User: A loop tryptophan stands out in this site on the bacterial molybdopterin synthase catalytic subunit.

The target is: MPVRIQTKDFDAGAEVAALRRDNPKVGAVASFIGVCRDANDGGAVTKMTLEHYPGMTEKALDKIVSEAKSRWEVMDVLVVHRVGELKPTDQIVLVVVTGAHRGEAFAACEFIMDYLKTRAPFWKKEETPLGARWVEARSSDDEAAQRWEPPKSSAA

My starting nanobody is: EVQLVESGGGLVQPGGSLRLSCAASGFTFRSYMMSWVRQAPGKGLEWVSYIIPGTDEANYADSVKGRFTISRDNSKNTLYLQMNSLRAEDTASYYCARLGYVFGGDNVWGQGTLVTVSS

How should I read each step?

Model: Both the structures and the outcomes are computed predictions about the interface, not measurements. Each step changes the running best nanobody and is compared with it. Numbering is sequential along each chain, with no antibody scheme.

User: Do P53L, L99V and G104N together improve, impair or maintain binding?

Model: They are predicted to impair it. Binder position 53 trades the target's Arg119 for Thr118 as the pose shifts. The smaller Val99 still meets target Trp123, and Asn104 finds no steady partner. No single change can be blamed.

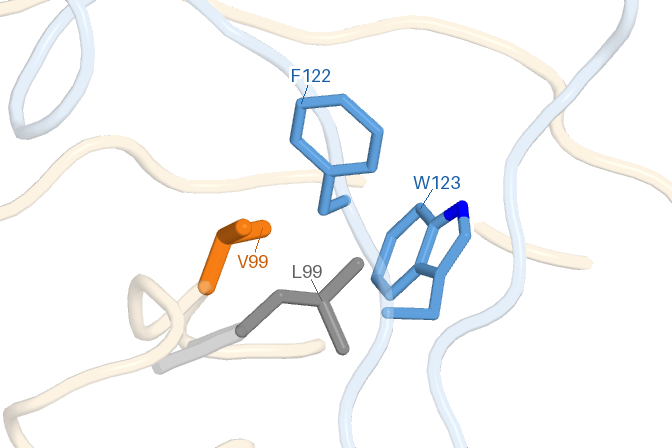
L99V beside target Phe122 and Trp123, with the old side chain gray, the new one orange and target residues blue. Dashes in these pictures mark polar contacts in a single prediction; only those that persist from model to model count as bonds in the text.

User: I only have budget for improvements. Does N59T with F103Q qualify?

Model: It doesn't; predicted binding drops. Binder Phe103 lies against the target's Gly34, Ile92, Val93 and Met113, whereas glutamine only grazes Lys117, probably being too polar for that patch. Binder Thr59 keeps target Met56, but the nanobody moves.

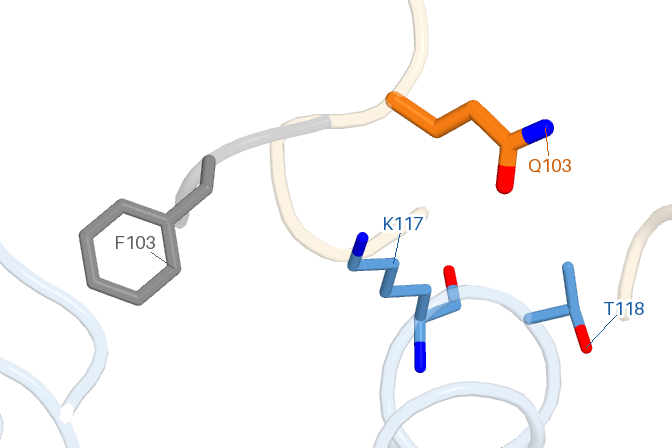
F103Q near target Lys117 and Thr118.

User: How do S31E and Y101R affect the favourability of binding?

Model: It is predicted to fall, though the pose is too uncertain to describe new contacts. One plausible cost is removing binder Tyr101, which hydrogen-bonds to target His81 and nestles among Leu116, Lys117, Ala120 and Phe122.

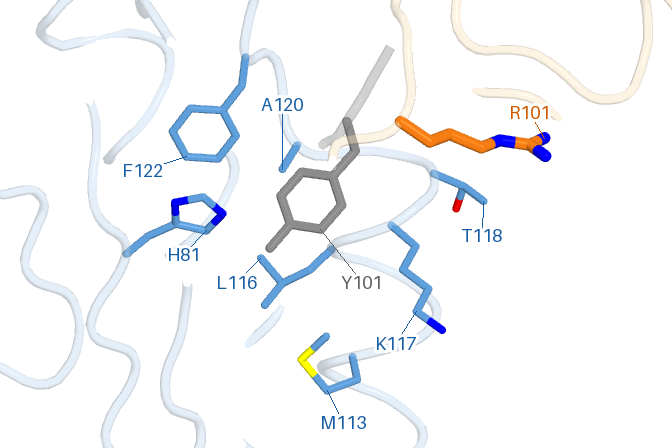
Y101R with target His81, Leu116, Lys117 and Phe122.

User: Does binding survive M33L, I52M and T55D intact?

Model: Yes, and it is predicted to improve, so all three carry forward. Binder Asp55 forms a salt bridge with target Lys63, where threonine had no steady partner. Leu33 and Met52 rest against target Arg119, and the backbone bond to Thr118 persists. Charge pairing may help, but its share isn't isolated.

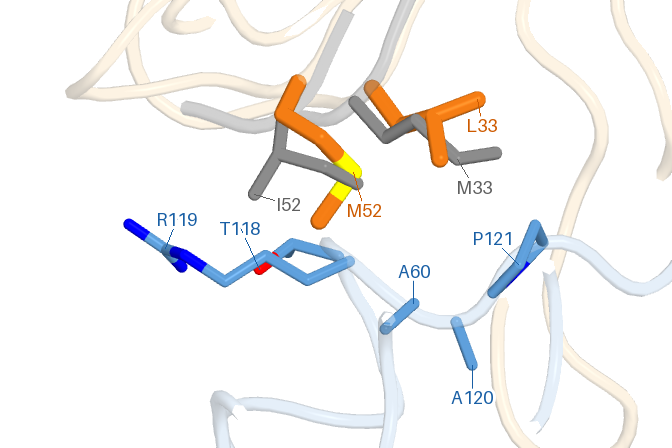
M33L and I52M near target Thr118, Arg119 and Pro121.

User: Estimate what L99H does to binding.

Model: The prediction is an improvement, and His99 joins the running best. Leucine touched target Trp123; histidine keeps that contact, adds Pro121 and hydrogen-bonds to the Phe122 backbone. A polar ring seems to suit a loop offering both nonpolar surface and backbone partners.

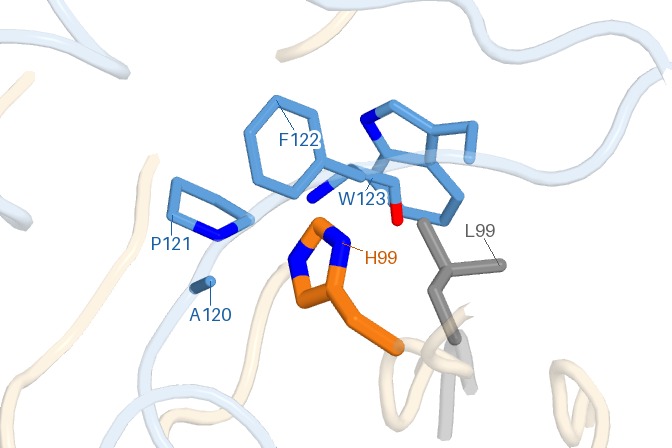
L99H beside target Pro121, Phe122 and Trp123.

User: Does S31T with Y101F earn a place in my budget?

Model: No, modelled binding goes down. Binder Thr31 preserves serine's backbone bonds, but Phe101 loses the target's His81 and Phe122 as the pose shifts. The missing hydroxyl may be what positions the ring.

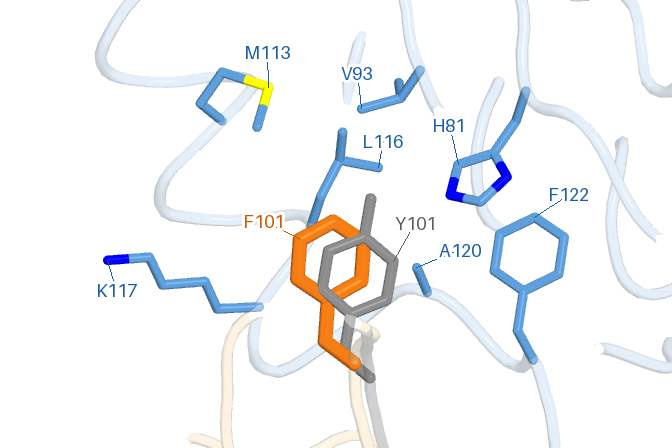
Y101F with target His81, Leu116 and Phe122.

User: Is binding more or less favourable with S31G, S35P and F103Y?

Model: Less, by prediction. Binder Gly31 loses the bond to target Arg119, and Pro35 leaves target Trp123. Tyr103 bonds to the target's Val35 backbone but packs less broadly. Binder His99 also loses its hydrogen bond, perhaps because proline distorts the neighbouring structure.

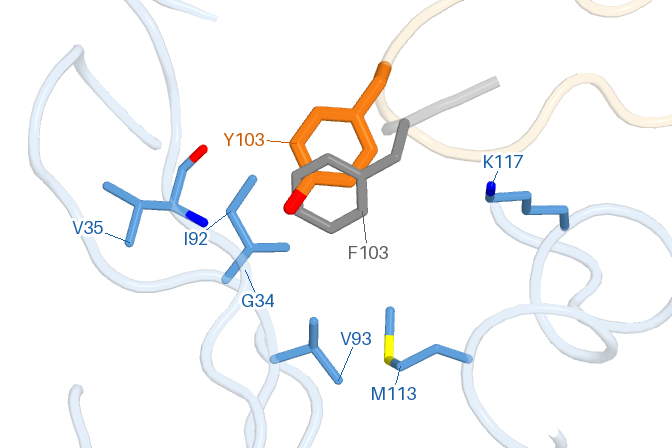
F103Y near target Gly34, Val35 and Ile92.

User: Does binding withstand Y32E, Y50L and D55Y?

Model: No, it is predicted to weaken greatly. Binder Tyr55 cannot keep the salt bridge to target Lys63, and Leu50 loses the hydrogen bond to target Met56 and contact with Ala60. Glu32 still touches target Thr118, but the nanobody shifts and its Met52 disengages.

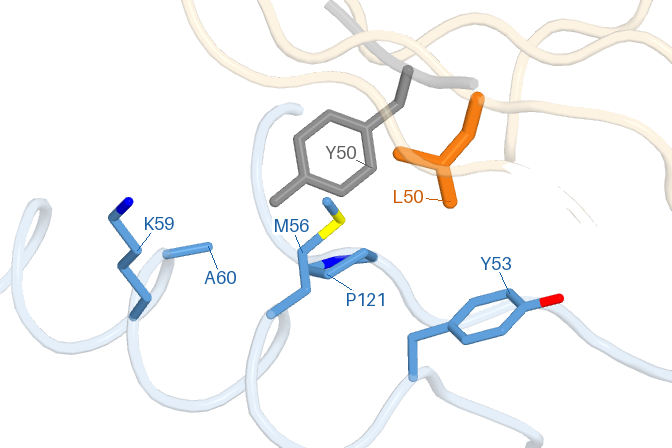
Y50L near target Met56 and Ala60.

User: What is your estimate for Y101K?

Model: It is expected to impair binding severely. Lysine retains only a backbone bond to target Lys124, giving up the His81 bond and all the ring's packing. This lone change suggests that a flexible, charged chain cannot fill tyrosine's largely nonpolar niche.

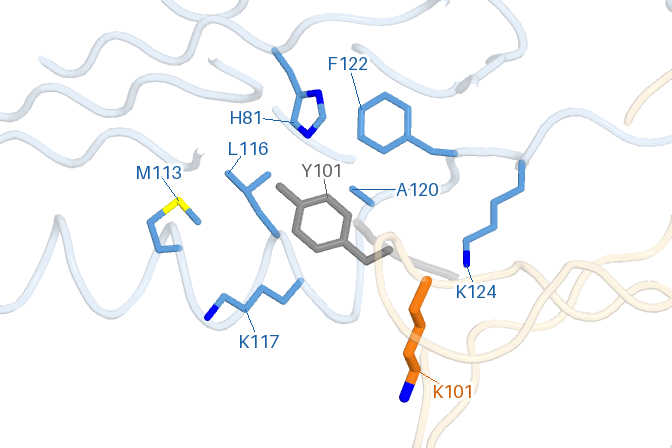
Y101K with target His81, Phe122 and Lys124.

User: Does A58T with V102P qualify for funding?

Model: It does; predicted binding rises, and both enter the running best. Binder Pro102 touches the target's Met48, Leu50 and Ile92, just as valine did, while Thr58 has no steady contact. The contacts don't explain the gain, though proline might stiffen the loop usefully.

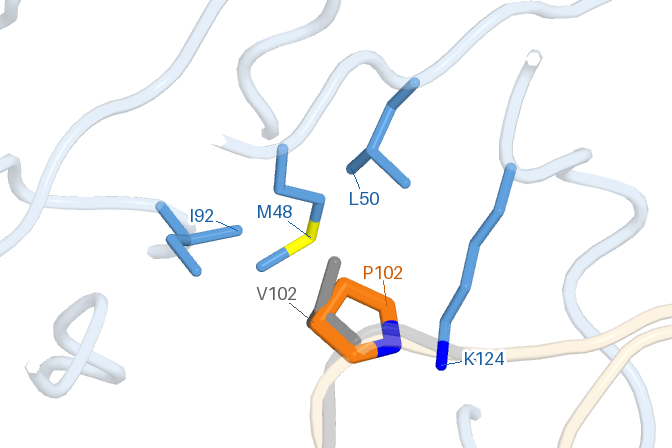
V102P beside target Met48, Leu50 and Ile92.

User: How does F103Y alone affect favourability?

Model: It is essentially unaffected in the prediction, so Phe103 stays. Tyrosine keeps the target's Gly34 and Ile92 and gains hydrogen bonds with Val35 and Arg138, but loses Val93. The gains and losses may cancel.

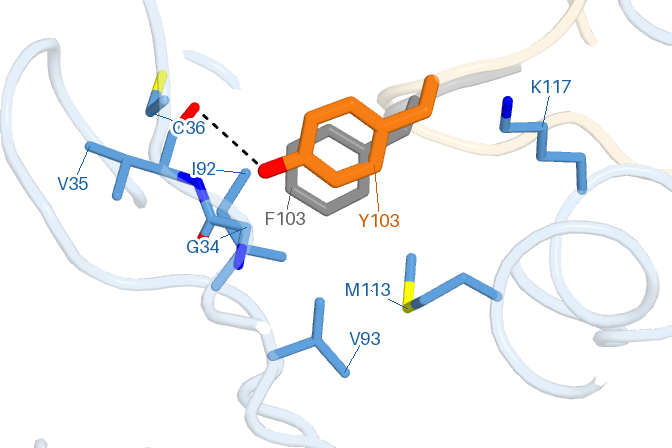
F103Y with target Gly34, Val35, Ile92 and Val93.

User: Does binding come through Y32L and P102S intact?

Model: No, modelled binding weakens sharply. Binder Leu32 still meets target Thr118, but Ser102 leaves the target's Met48, Leu50 and Ile92, and the pose moves. Serine is probably too small and polar for that surface.

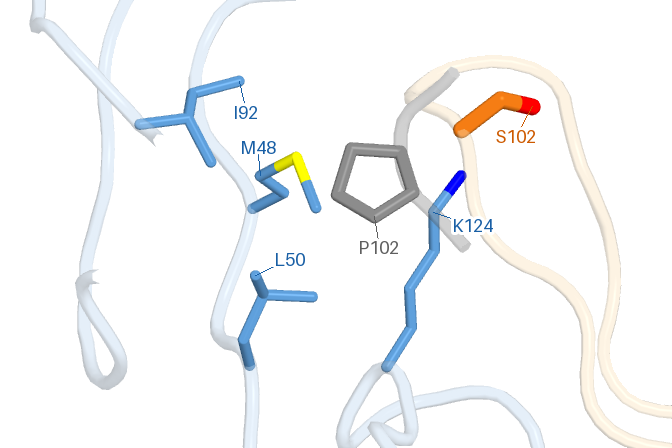
P102S near target Met48, Leu50 and Lys124.

User: Would D55T, H99N and P102V help, hurt or maintain binding?

Model: They are predicted to hurt it badly. Binder Thr55 gives up the salt bridge to target Lys63, Asn99 keeps its packing but loses the bond to target Phe122, and Val102 misses target Leu50. Several losses probably add up.

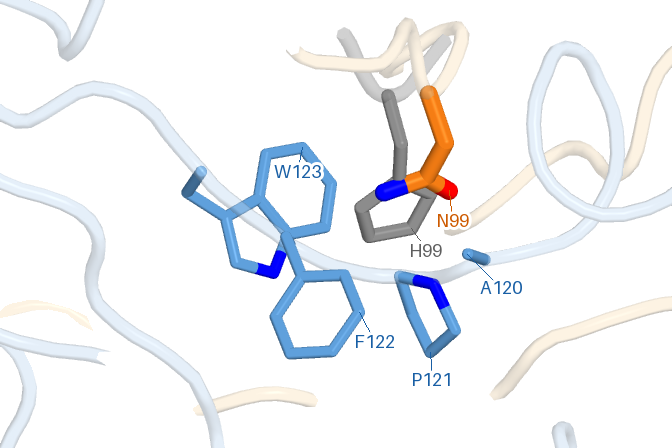
H99N beside target Pro121, Phe122 and Trp123.

User: Is P53N with G100Y worth my budget?

Model: No, computed binding declines. Binder Asn53 gains a hydrogen bond to target Arg119, and Tyr100 reaches the target's Met48, Leu50, Trp123 and Lys124. Yet the pose shifts and binder Asp55 loses its salt bridge, so accommodating the ring may cost more than it returns.

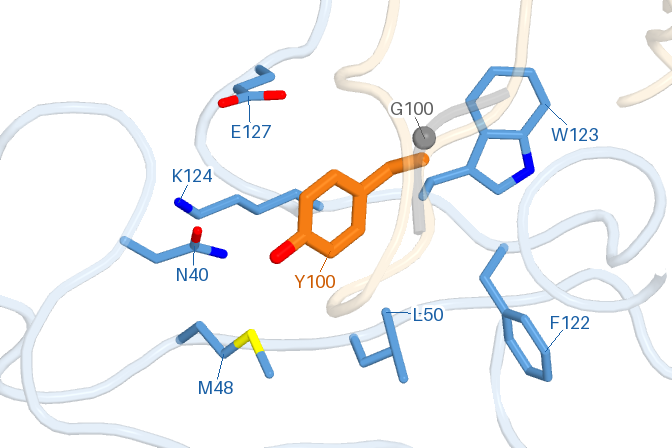
G100Y among target Met48, Leu50, Trp123 and Lys124.

User: What happens to favourability with L33V and F103N?

Model: It goes down in the prediction. Binder Val33 keeps leucine's contacts. In a shifted pose, Asn103 bonds to the target backbone at Val35 and Arg37 but leaves Ile92 and Val93. Those bonds apparently cannot replace aromatic packing.

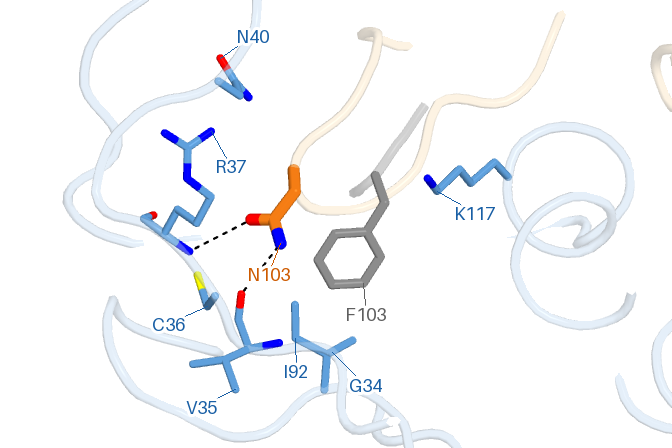
F103N near target Val35, Arg37 and Ile92.

User: Does binding hold up under Y32W, P102R and D106E?

Model: No, it is predicted to be far weaker. Binder Trp32 keeps target Thr118, but Arg102 merely brushes the target's Met48 and Lys124. Glu106 loses the salt bridge to that lysine while staying near the negative target Glu127. The nanobody moves, and its Phe103 loses some packing.

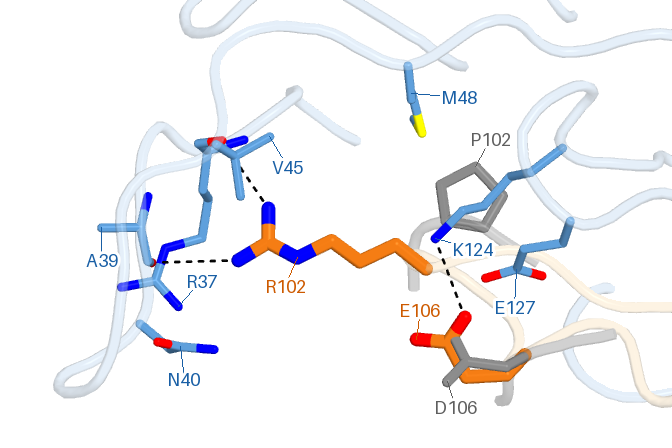
P102R and D106E near target Met48, Lys124 and Glu127.

User: Estimate the effect of N59Q with N107W.

Model: They are expected to impair binding. Binder Gln59 settles against target Met56, and Trp107 extends beyond target Trp123 to Leu50, Phe122, Lys124 and Glu127. The added contacts don't explain the decline, though the pose shifts and asparagine's bond to the target's Lys124 backbone disappears.

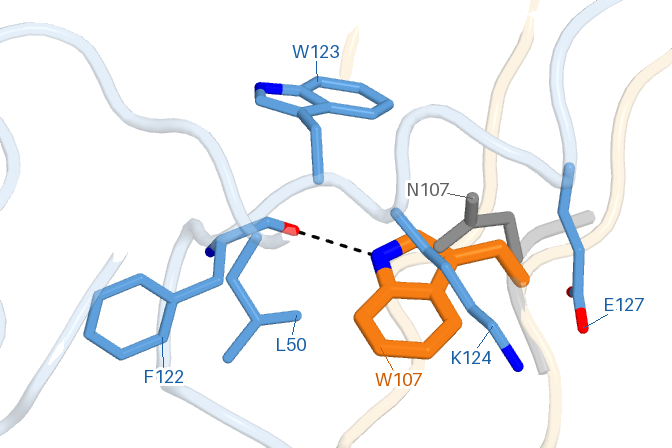
N107W among target Leu50, Phe122, Trp123 and Glu127.

User: Which design is best overall?

Model: The one carrying M33L, I52M, T55D, A58T, L99H and V102P, which is predicted to bind far better than the start, with a confidently modelled interface.

Its sequence is: EVQLVESGGGLVQPGGSLRLSCAASGFTFRSYLMSWVRQAPGKGLEWVSYIMPGDDETNYADSVKGRFTISRDNSKNTLYLQMNSLRAEDTASYYCARHGYPFGGDNVWGQGTLVTVSS

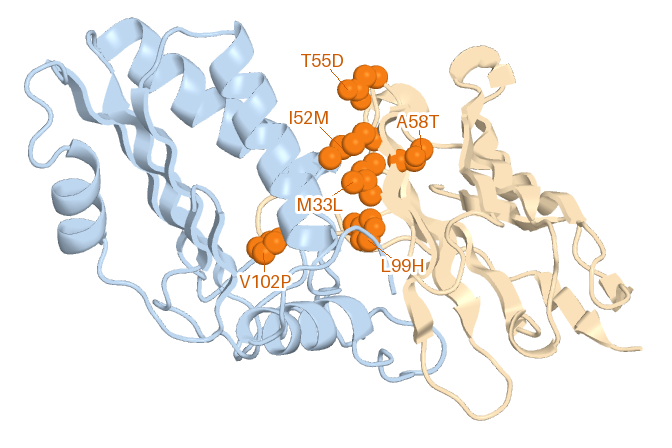
The whole final complex, with the target pale blue, the binder pale orange and side chains that differ from the start as orange spheres.

User: What does this target want from a binder?

Model: The predictions favor a closely fitted CDR3 loop: histidine at 99 against the target's Pro121 to Trp123, tyrosine at 101 reaching target His81, compact, nonpolar proline at 102, and phenylalanine or tyrosine at 103 beside target Ile92. Around it, they favor aspartates at 55 and 106 facing the target's Lys63 and Lys124, Tyr50 and Met52 along the helix bearing target Ala60, and a backbone bond from position 33 to target Thr118.

They disfavor lysine at 101 most clearly. Evidence from combined changes also argues against serine or arginine at 102, amides at 103, losing the salt bridges, and bulky rings at 100 or 107, which add contacts but come with a shifted pose.